The target is a DUF4176 domain-containing protein from Lachnospiraceae.

Target sequence: MNDNYLKLGSVFMQKTPNTMPLMVVGYLPVHPDTEEMYDYLVVLYPQGWISENSLLMIDHEEVGEVLFGGYFDEKTDEVMSKIQALE

Starting nanobody, numbered sequentially along the chain: QVQLVESGGGLVQAGGSLRLSCAASGFISSIVGVYWYRQAPGKEREWVAAIFLMTDETRYADSVKGRFTISRDNAKNTVYLQMNSLKPEDTAVYYCNVEDTGELYKLTDYWGQGTQVTVSA

Predicted complex (target, then binder):
Amino acid sequence: MNDNYLKLGSVFMQKTPNTMPLMVVGYLPVHPDTEEMYDYLVVLYPQGWISENSLLMIDHEEVGEVLFGGYFDEKTDEVMSKIQALE
Amino acid sequence: QVQLVESGGGLVQAGGSLRLSCAASGFISSIVGVYWYRQAPGKEREWVAAIFLMTDETRYADSVKGRFTISRDNAKNTVYLQMNSLKPEDTAVYYCNVEDTGELYKLTDYWGQGTQVTVSA
């Protein structure tokens, strides 16, 4: 399986260190205005979703230090395989 | 747009103190983090301090811990860097930087023009 994708609930910093941490909450979001697809939907950490300004769409290239790897089991692997097949 | 103006730089003897200000204007309601960076001549820009505005959590580079303090005044839309026990190695142009979420789904960076700090031996 592809082990490059961050799991749901992973917490990470962007490549620029010491900036606001982010948490993975979704995959393959499409920006409603530009129709650009990204790798992750994330929220600001630790506050999570408080308002629409808390949601960001980012690509895997922006992932720096991973602080927490999220929960995973066999179901996670199945979903990751399907997501990667859509690529 | 967010505009940032740094002030408070100057010439000071080693051991002295300065307080830098970063005043923000424009569309500022969606700023989530405020940072200080510095760049000495011939060197790469380096991070100095951060304040995260939802939690008021602060962080500092090891080289300035215990000497510098970042703080904010929401009424004035201003973030401060109190610099104590200054050393010649602290000589640099100091820049204010913010992360902003005003454009949905993106973090946007804004930078000030910088303020010079010179610490004489």
């Amino acid at each position: 399986m592809n082990d490059n994708y961050l799991k749901l609930g992973s917490v990470f910093m962007q490549k620029t260190p010491n900036t606001m941490p982010l948490m993975v909450v979704g995959y393959l979001p499409v920006h409603p205005d530009t129709e650009e697809m990204y790798d992750y939907l994330v929220v600001l950490y630790p506050q999570g979703w408080i308002s629409e300004n808390s949601l960001l769409m980012i690509d895997h290239e922006e992932v720096g230090e991973v602080l927490f790897g999220g929960y995973f089991d066999e179901k996670t692997d199945e979903v990751m395989s399907k997501i990667q097949a859509l690529e | 747009q967010v505009q940032l103006v740094e002030s408070g730089g100057g010439l000071v003897q080693a051991g002295g103190s300065l307080r830098l200000s970063c005043a923000a204007s424009g569309f500022i309601s969606s700023i989530v983090g405020v940072y200080w960076y510095r760049q000495a001549p011939g060197k790469e820009r380096e991070w100095v301090a951060a304040i995260f505005l939802m939690t008021d959590e602060t962080r500092y580079a090891d080289s300035v811990k215990g000497r510098f303090t970042i703080s904010r005044d929401n009424a004035k839309n201003t973030v401060y860097l109190q610099m104590n026990s200054l050393k010649p190695e602290d000589t640099a142009v100091y820049y204010c930087n913010v992360e902003d979420t005003g454009e949905l789904y993106k973090l946007t960076d804004y930078w000030g023009q910088g303020t010079q700090v010179t610490v004489s031996a």

All structures and binding effects here were computed rather than measured, so they may be mistaken.

The first variant combined E99P and L104G in the binder's CDR3. E99 had hydrogen-bonded to target Q14 and rested against T19, while L104 lay against target E52. Predicted engagement of the target waned sharply, and no reliable binding arrangement emerged. Proline cannot replace that hydrogen bond and glycine loosens a loop, so either could have been responsible. The starting design remained the reference.

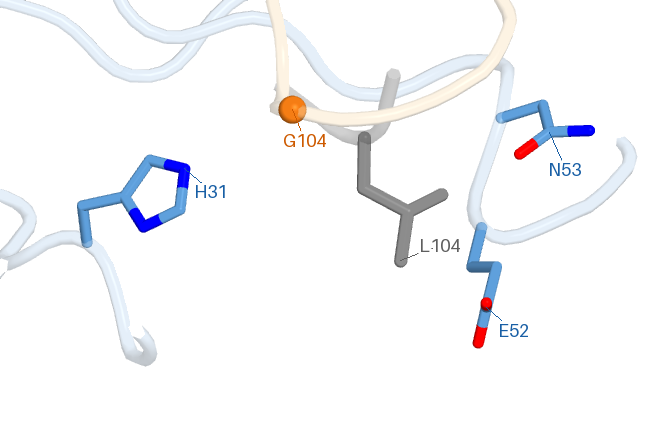
L104G near target H31, E52 and N53, with the old side chain gray, the new one orange and target residues blue. The close-ups each come from a single predicted structure, whose polar contacts are dashed; the discussion ignores those that don't recur across predictions.

Next came T55F in CDR2 and L107Y in CDR3, where the old residues touched target P46 and L56, respectively. Here's the deal with this variant: it was predicted to bind much worse. With no trustworthy complex to inspect, I couldn't tell whether the extra bulk at 55 or the polar hydroxyl at 107 mattered.

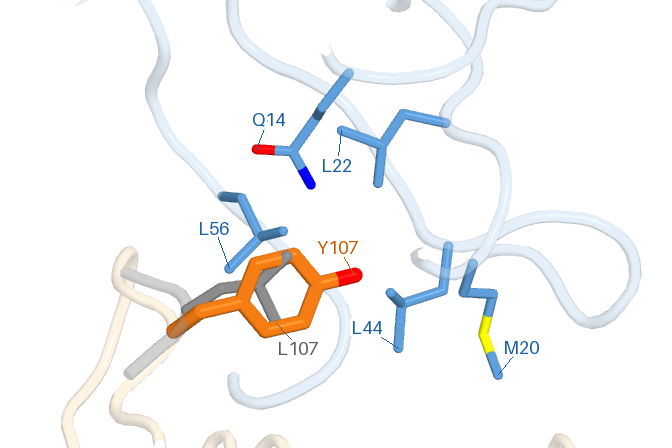
L107Y among target Q14, M20, L22, L44 and L56.

F52W, E99A and Y105F went in together. Binder F52 had covered target T19 and M20, and E99 bonded to target Q14. Binder Y105 lay against target H31, P32, L55 and M57, pairing backbones with the last two. The trio was a major setback for predicted binding and left the placement uncertain. Losing E99's carboxylate was one plausible cause, though nothing isolated it.

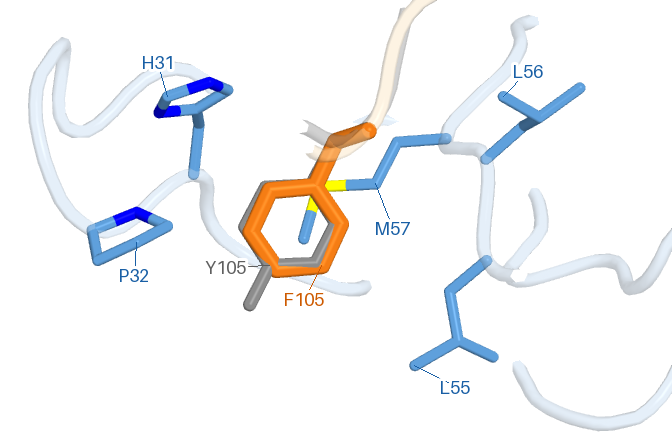
Y105F beside target H31, P32, L55, L56 and M57.

L104V and Y105D altered neighboring binder residues, one touching target E52 and the other spanning target H31, P32, L55 and M57. According to the model, they greatly decreased binding, with no dependable docking. Aspartate probably suited that largely nonpolar patch poorly, being short and costly to strip of water.

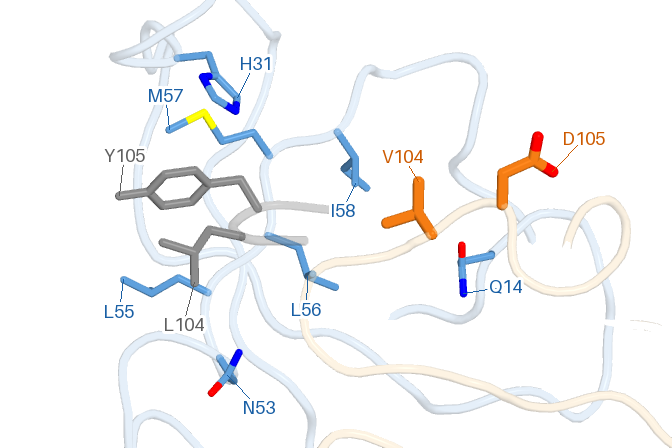
Y105D and L104V laid onto the earlier design's pose, with target Q14, H31, N53 and L55 to I58.

Y35S removed a CDR1 ring that rested on target T19, and Y105I removed the CDR3 ring beside target H31 and P32. As modeled, the pair appeared to impair binding severely, and the complex was unresolved. Isoleucine kept position 105 hydrophobic, but it may have lacked the reach of a flat ring, and serine likely left a gap at 35.

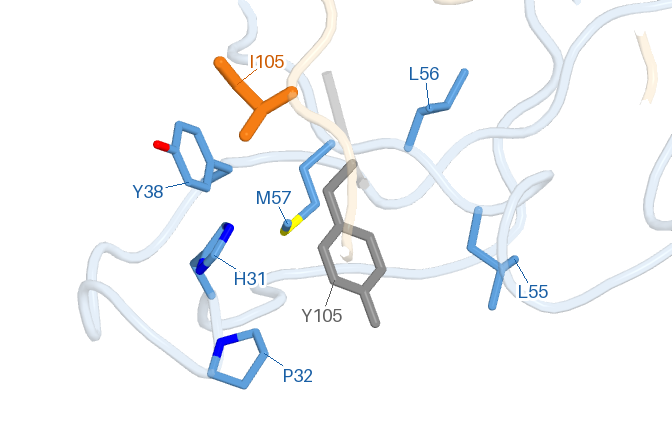
Y105I near target H31, P32, Y38, L55, L56 and M57.

In CDR2, M54S and T55Q replaced residues that touched target Q47 and I50, and target P46, respectively. Against the reference, this variant likely lost on binding by a wide margin. No convincing complex formed, perhaps because serine was too small and polar to cover target I50, though glutamine could also have contributed.

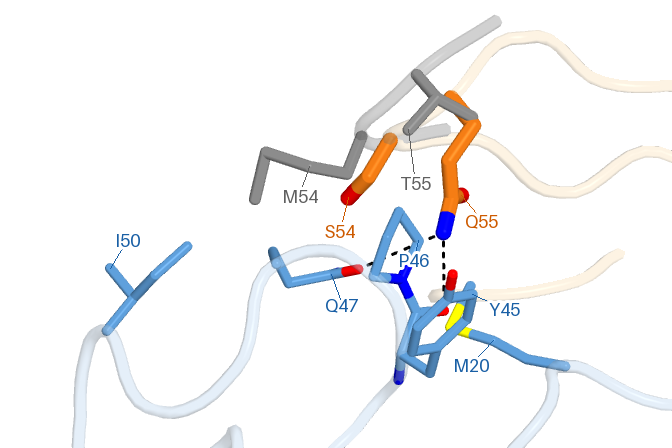
T55Q and M54S near target M20, Y45, P46, Q47 and I50.

S30G changed a CDR1 residue with no consistent target contact, while M54F changed the one against target Q47 and I50. Predicted engagement persisted about unchanged. G30 stayed clear of the target and F54 touched the same partners as methionine, suggesting that either large hydrophobic side chain could serve. The starting design was still the reference.

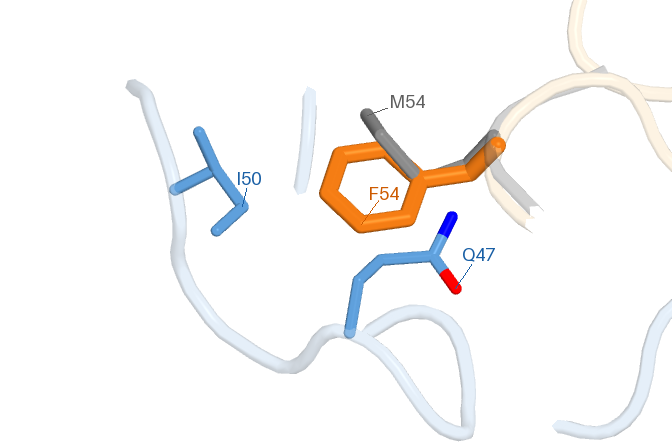
M54F beside target Q47 and I50.

T101N and K106W both fell in CDR3. T101 had leaned on target N53 and bonded to it through its own backbone, whereas K106 only grazed target Y38 and L56. The prediction here was much worse binding, without a credible arrangement. Asparagine might have disturbed the loop, or tryptophan might have fit poorly where a flexible, charged chain had been.

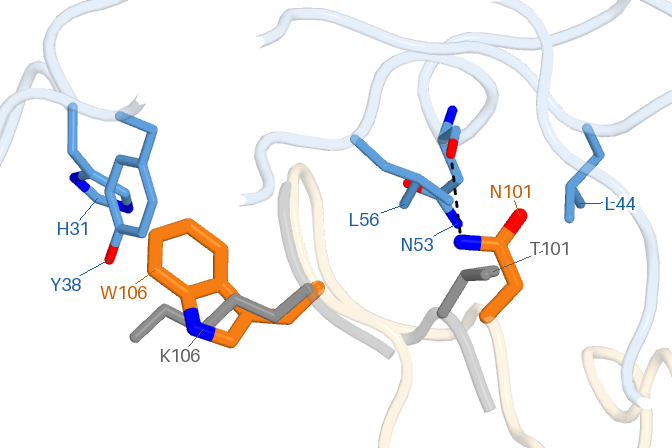
T101N and K106W near target H31, Y38, L44, N53 and L56.

A50T changed a CDR2 residue that just brushed target N18, and L104R replaced the leucine against target E52. Introduced together, they were an improvement for predicted binding and became the reference. T50 hydrogen-bonded to the backbone of target N18, and R104's backbone bonded to target H31, although binder Y105 lost its backbone bond with target L55. The new hydroxyl and a positive charge near target E52 were both plausible contributors.

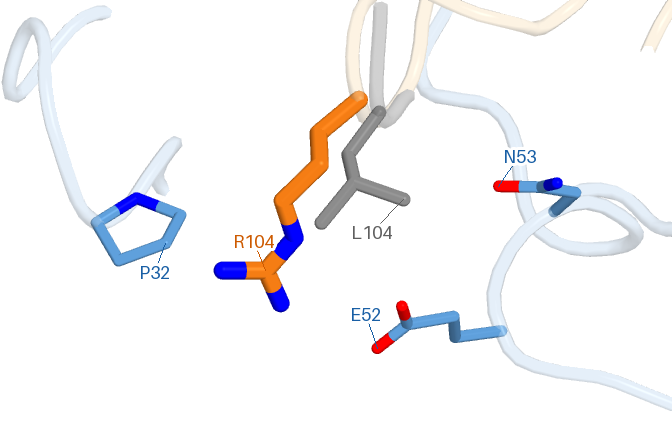
L104R near target P32, E52 and N53.

On that new reference came V32P, T50E and L107F. Binder V32 had touched target M20, T50 bonded to the backbone of target N18, and L107 touched target L56. The model indicated a large decrease in binding and gave no firm placement. Proline could have distorted CDR1, or glutamate could have been too long and charged to replace the hydroxyl. The result said little about L107F by itself.

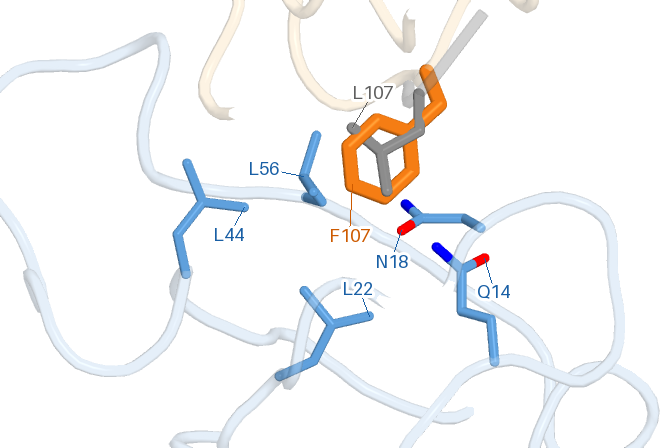
L107F among target Q14, N18, L22, L44 and L56.

Y35R and Y105W replaced two binder tyrosines. In this reference, Y35 touched target T19 and bonded to the backbone of M20, while Y105 covered target H31, P32, L55 and M57. The modeled effect was badly impaired binding, with no settled complex. Arginine may have put charge where a ring fitted, and tryptophan may have been too wide.

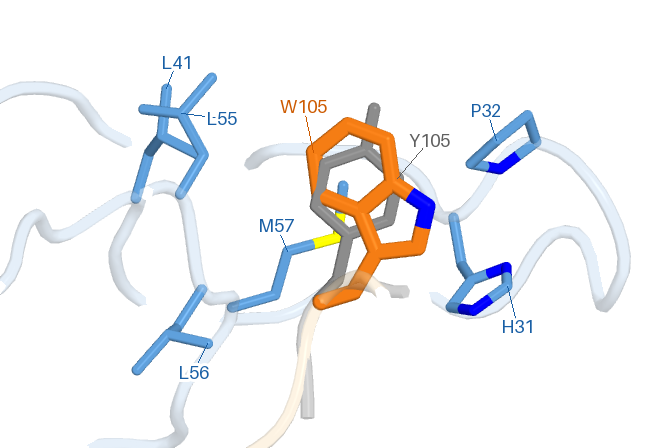
Y105W near target H31, P32, L41, L55, L56 and M57.

R104S and Y105I changed the binder residue whose backbone bonded to target H31 and the adjacent ring over target H31, P32, L55 and M57. The reference likely beat this variant on binding by far, and its position on the target was unclear. Isoleucine at 105 had now appeared in two poor variants, hinting that ring shape mattered, though both carried another change.

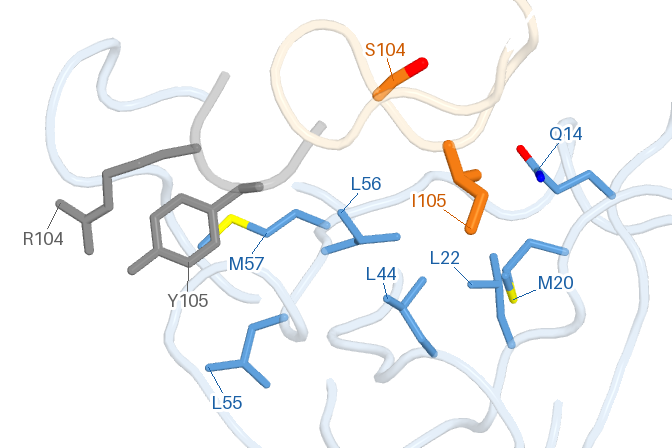
Y105I and R104S laid onto the earlier design's pose, with target Q14, M20, L22, L44 and L55 to M57.

E99T and L107M followed. Binder E99 had been bonding to target Q14 and the backbone of M20, and L107 touched target L56. Computed engagement waned. M107 kept its contact, but T99 no longer held the target, and binder Y35 and T50 lost their bonds to the target backbone. Binder T101 gained a bond to the backbone of target N53. My inference was that glutamate had supported a wider polar network.

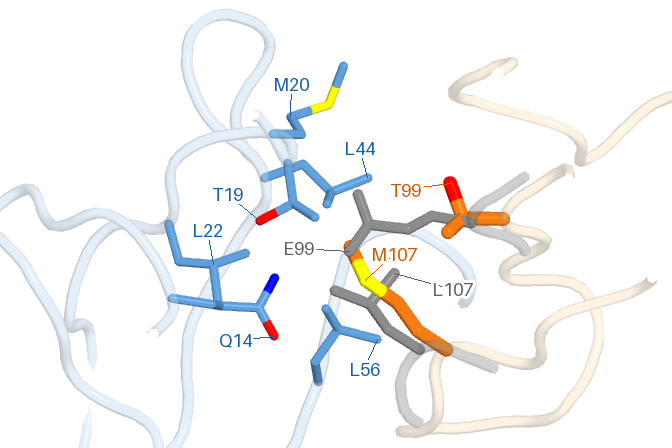
L107M and E99T near target Q14, T19, M20, L22, L44 and L56.

E99D shortened the side chain bonding to target Q14 and M20, and K106G removed a lysine that skimmed target L56. This one was expected to bind worse. D99 made only glancing contact with target T19 and M20, while G106 still skimmed L56. Since aspartate kept the charge but lost the bonds, reach seemed important, although glycine could also have loosened the loop.

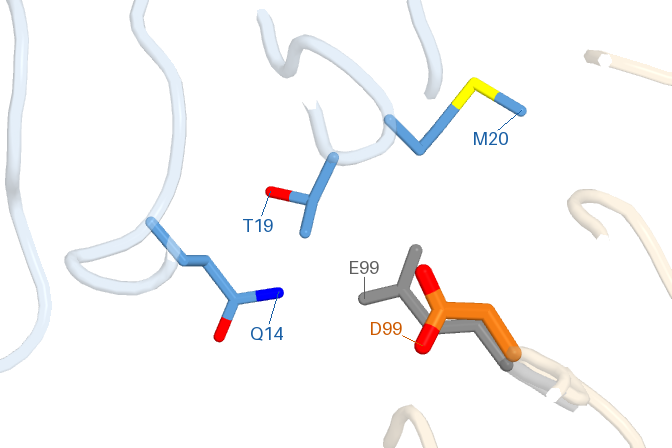
E99D near target Q14, T19 and M20.

S30T, T50S and M54F were combined next. Binder S30 had lightly touched target N53, T50 bonded to the backbone of target N18, and M54 now contacted only target Q47. The set improved predicted binding and became the reference. T30 remained marginal, S50 kept the bond, and F54 reached target I50 as well as Q47. That extra coverage may have helped, but M54F had been in a neutral variant earlier, so it couldn't take sole credit.

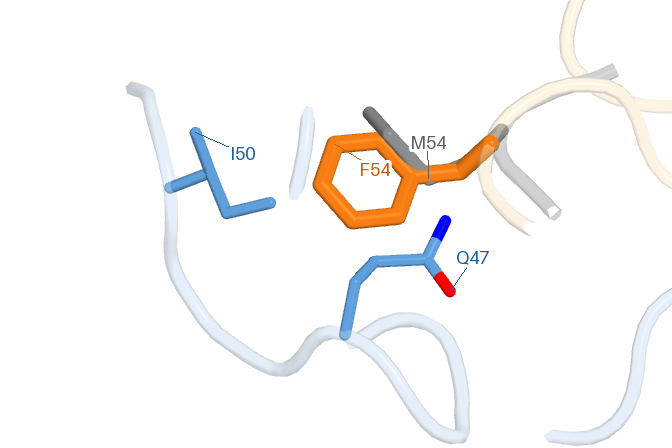
M54F against target Q47 and I50.

K106R and L107F changed the binder residues that brushed and rested on target L56, respectively. According to the model, binding increased, and both were carried into the reference. R106 lay against target Y38, bonded to the backbone of M57 and formed a salt bridge with E62. F107 spread across target Q14, M20, L22, L44 and L56.

Elsewhere, binder T30 settled against target N53, T101 bonded to that residue's backbone, and Y105 regained its backbone bond with target L55. Arginine's broad charged tip and phenylalanine's better filling of a hydrophobic patch probably both helped. The earlier collapse with L107F therefore more likely came from V32P or T50E.

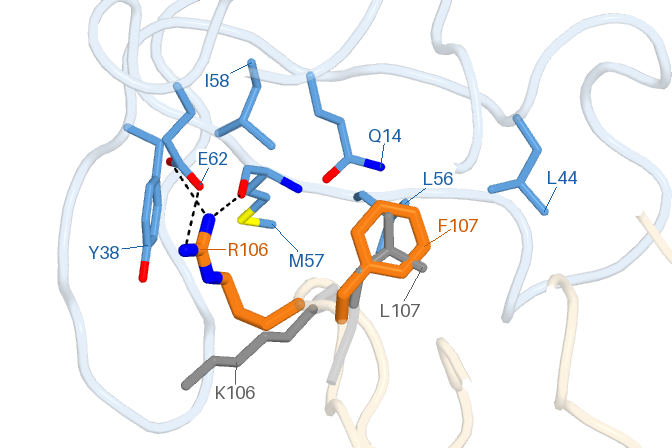
L107F and K106R with target Q14, Y38, L44, L56, M57, I58 and E62.

I28T changed a CDR1 residue with no lasting target contact. Y105F removed the hydroxyl from the residue that covered target H31, P32 and M57 and paired backbones with L55 and M57. As modeled, binding appeared essentially unaffected, so the reference stood. T28 stayed away from the target and binder T30 slipped off target N53. F105 kept the tyrosine's contacts and also rested on target L55, suggesting that the hydroxyl was dispensable and that F52W or E99A explained the earlier loss with Y105F.

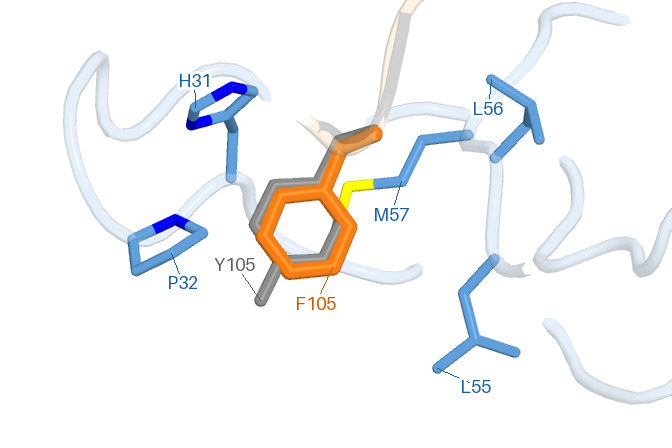
Y105F against target H31, P32, L55, L56 and M57.

The best design overall carried S30T, A50S, M54F, L104R, K106R and L107F. It was predicted to bind far better than the starting nanobody, with a confidently modeled interface.

Final sequence: QVQLVESGGGLVQAGGSLRLSCAASGFISTIVGVYWYRQAPGKEREWVASIFLFTDETRYADSVKGRFTISRDNAKNTVYLQMNSLKPEDTAVYYCNVEDTGERYRFTDYWGQGTQVTVSA

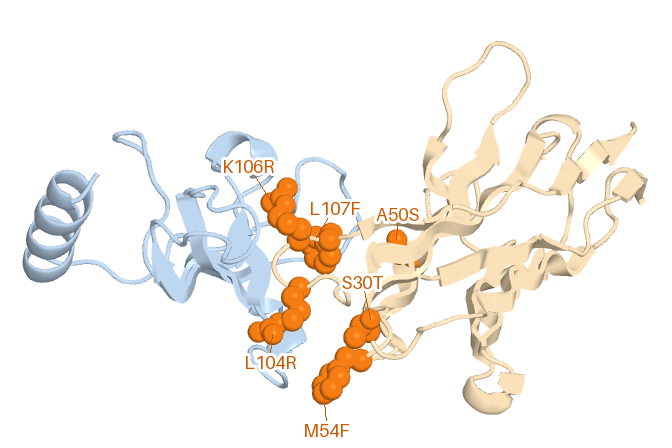
The whole final complex, with the target pale blue, the binder pale orange and side chains that differ from the start as orange spheres.

For this target, the predictions favored a CDR3 that paired its backbone with the target strand at L55 and M57. On the binder, that went with tyrosine or phenylalanine at 105 and phenylalanine at 107, over the hydrophobic target residues M20, L22, L44 and L56. Arginines at 104 and 106 formed salt bridges with target E52 and E62 in the final model. Glutamate at 99 had the reach for target Q14 and the M20 backbone, and threonine at 101 held target N53.

Around the target's N18 to P21 loop, the models favored a small hydroxyl side chain at binder position 50, with V32, Y35, W47 and F52 retained. A large hydrophobic residue at binder 54 covered target Q47 and I50, while threonine at 55 met target P46.

The predictions argued against shortening the binder's E99, putting a nonaromatic residue or tryptophan at 105, replacing Y35, or making 54 small and polar. Every variant carried several changes, so these preferences remain inferences from combinations.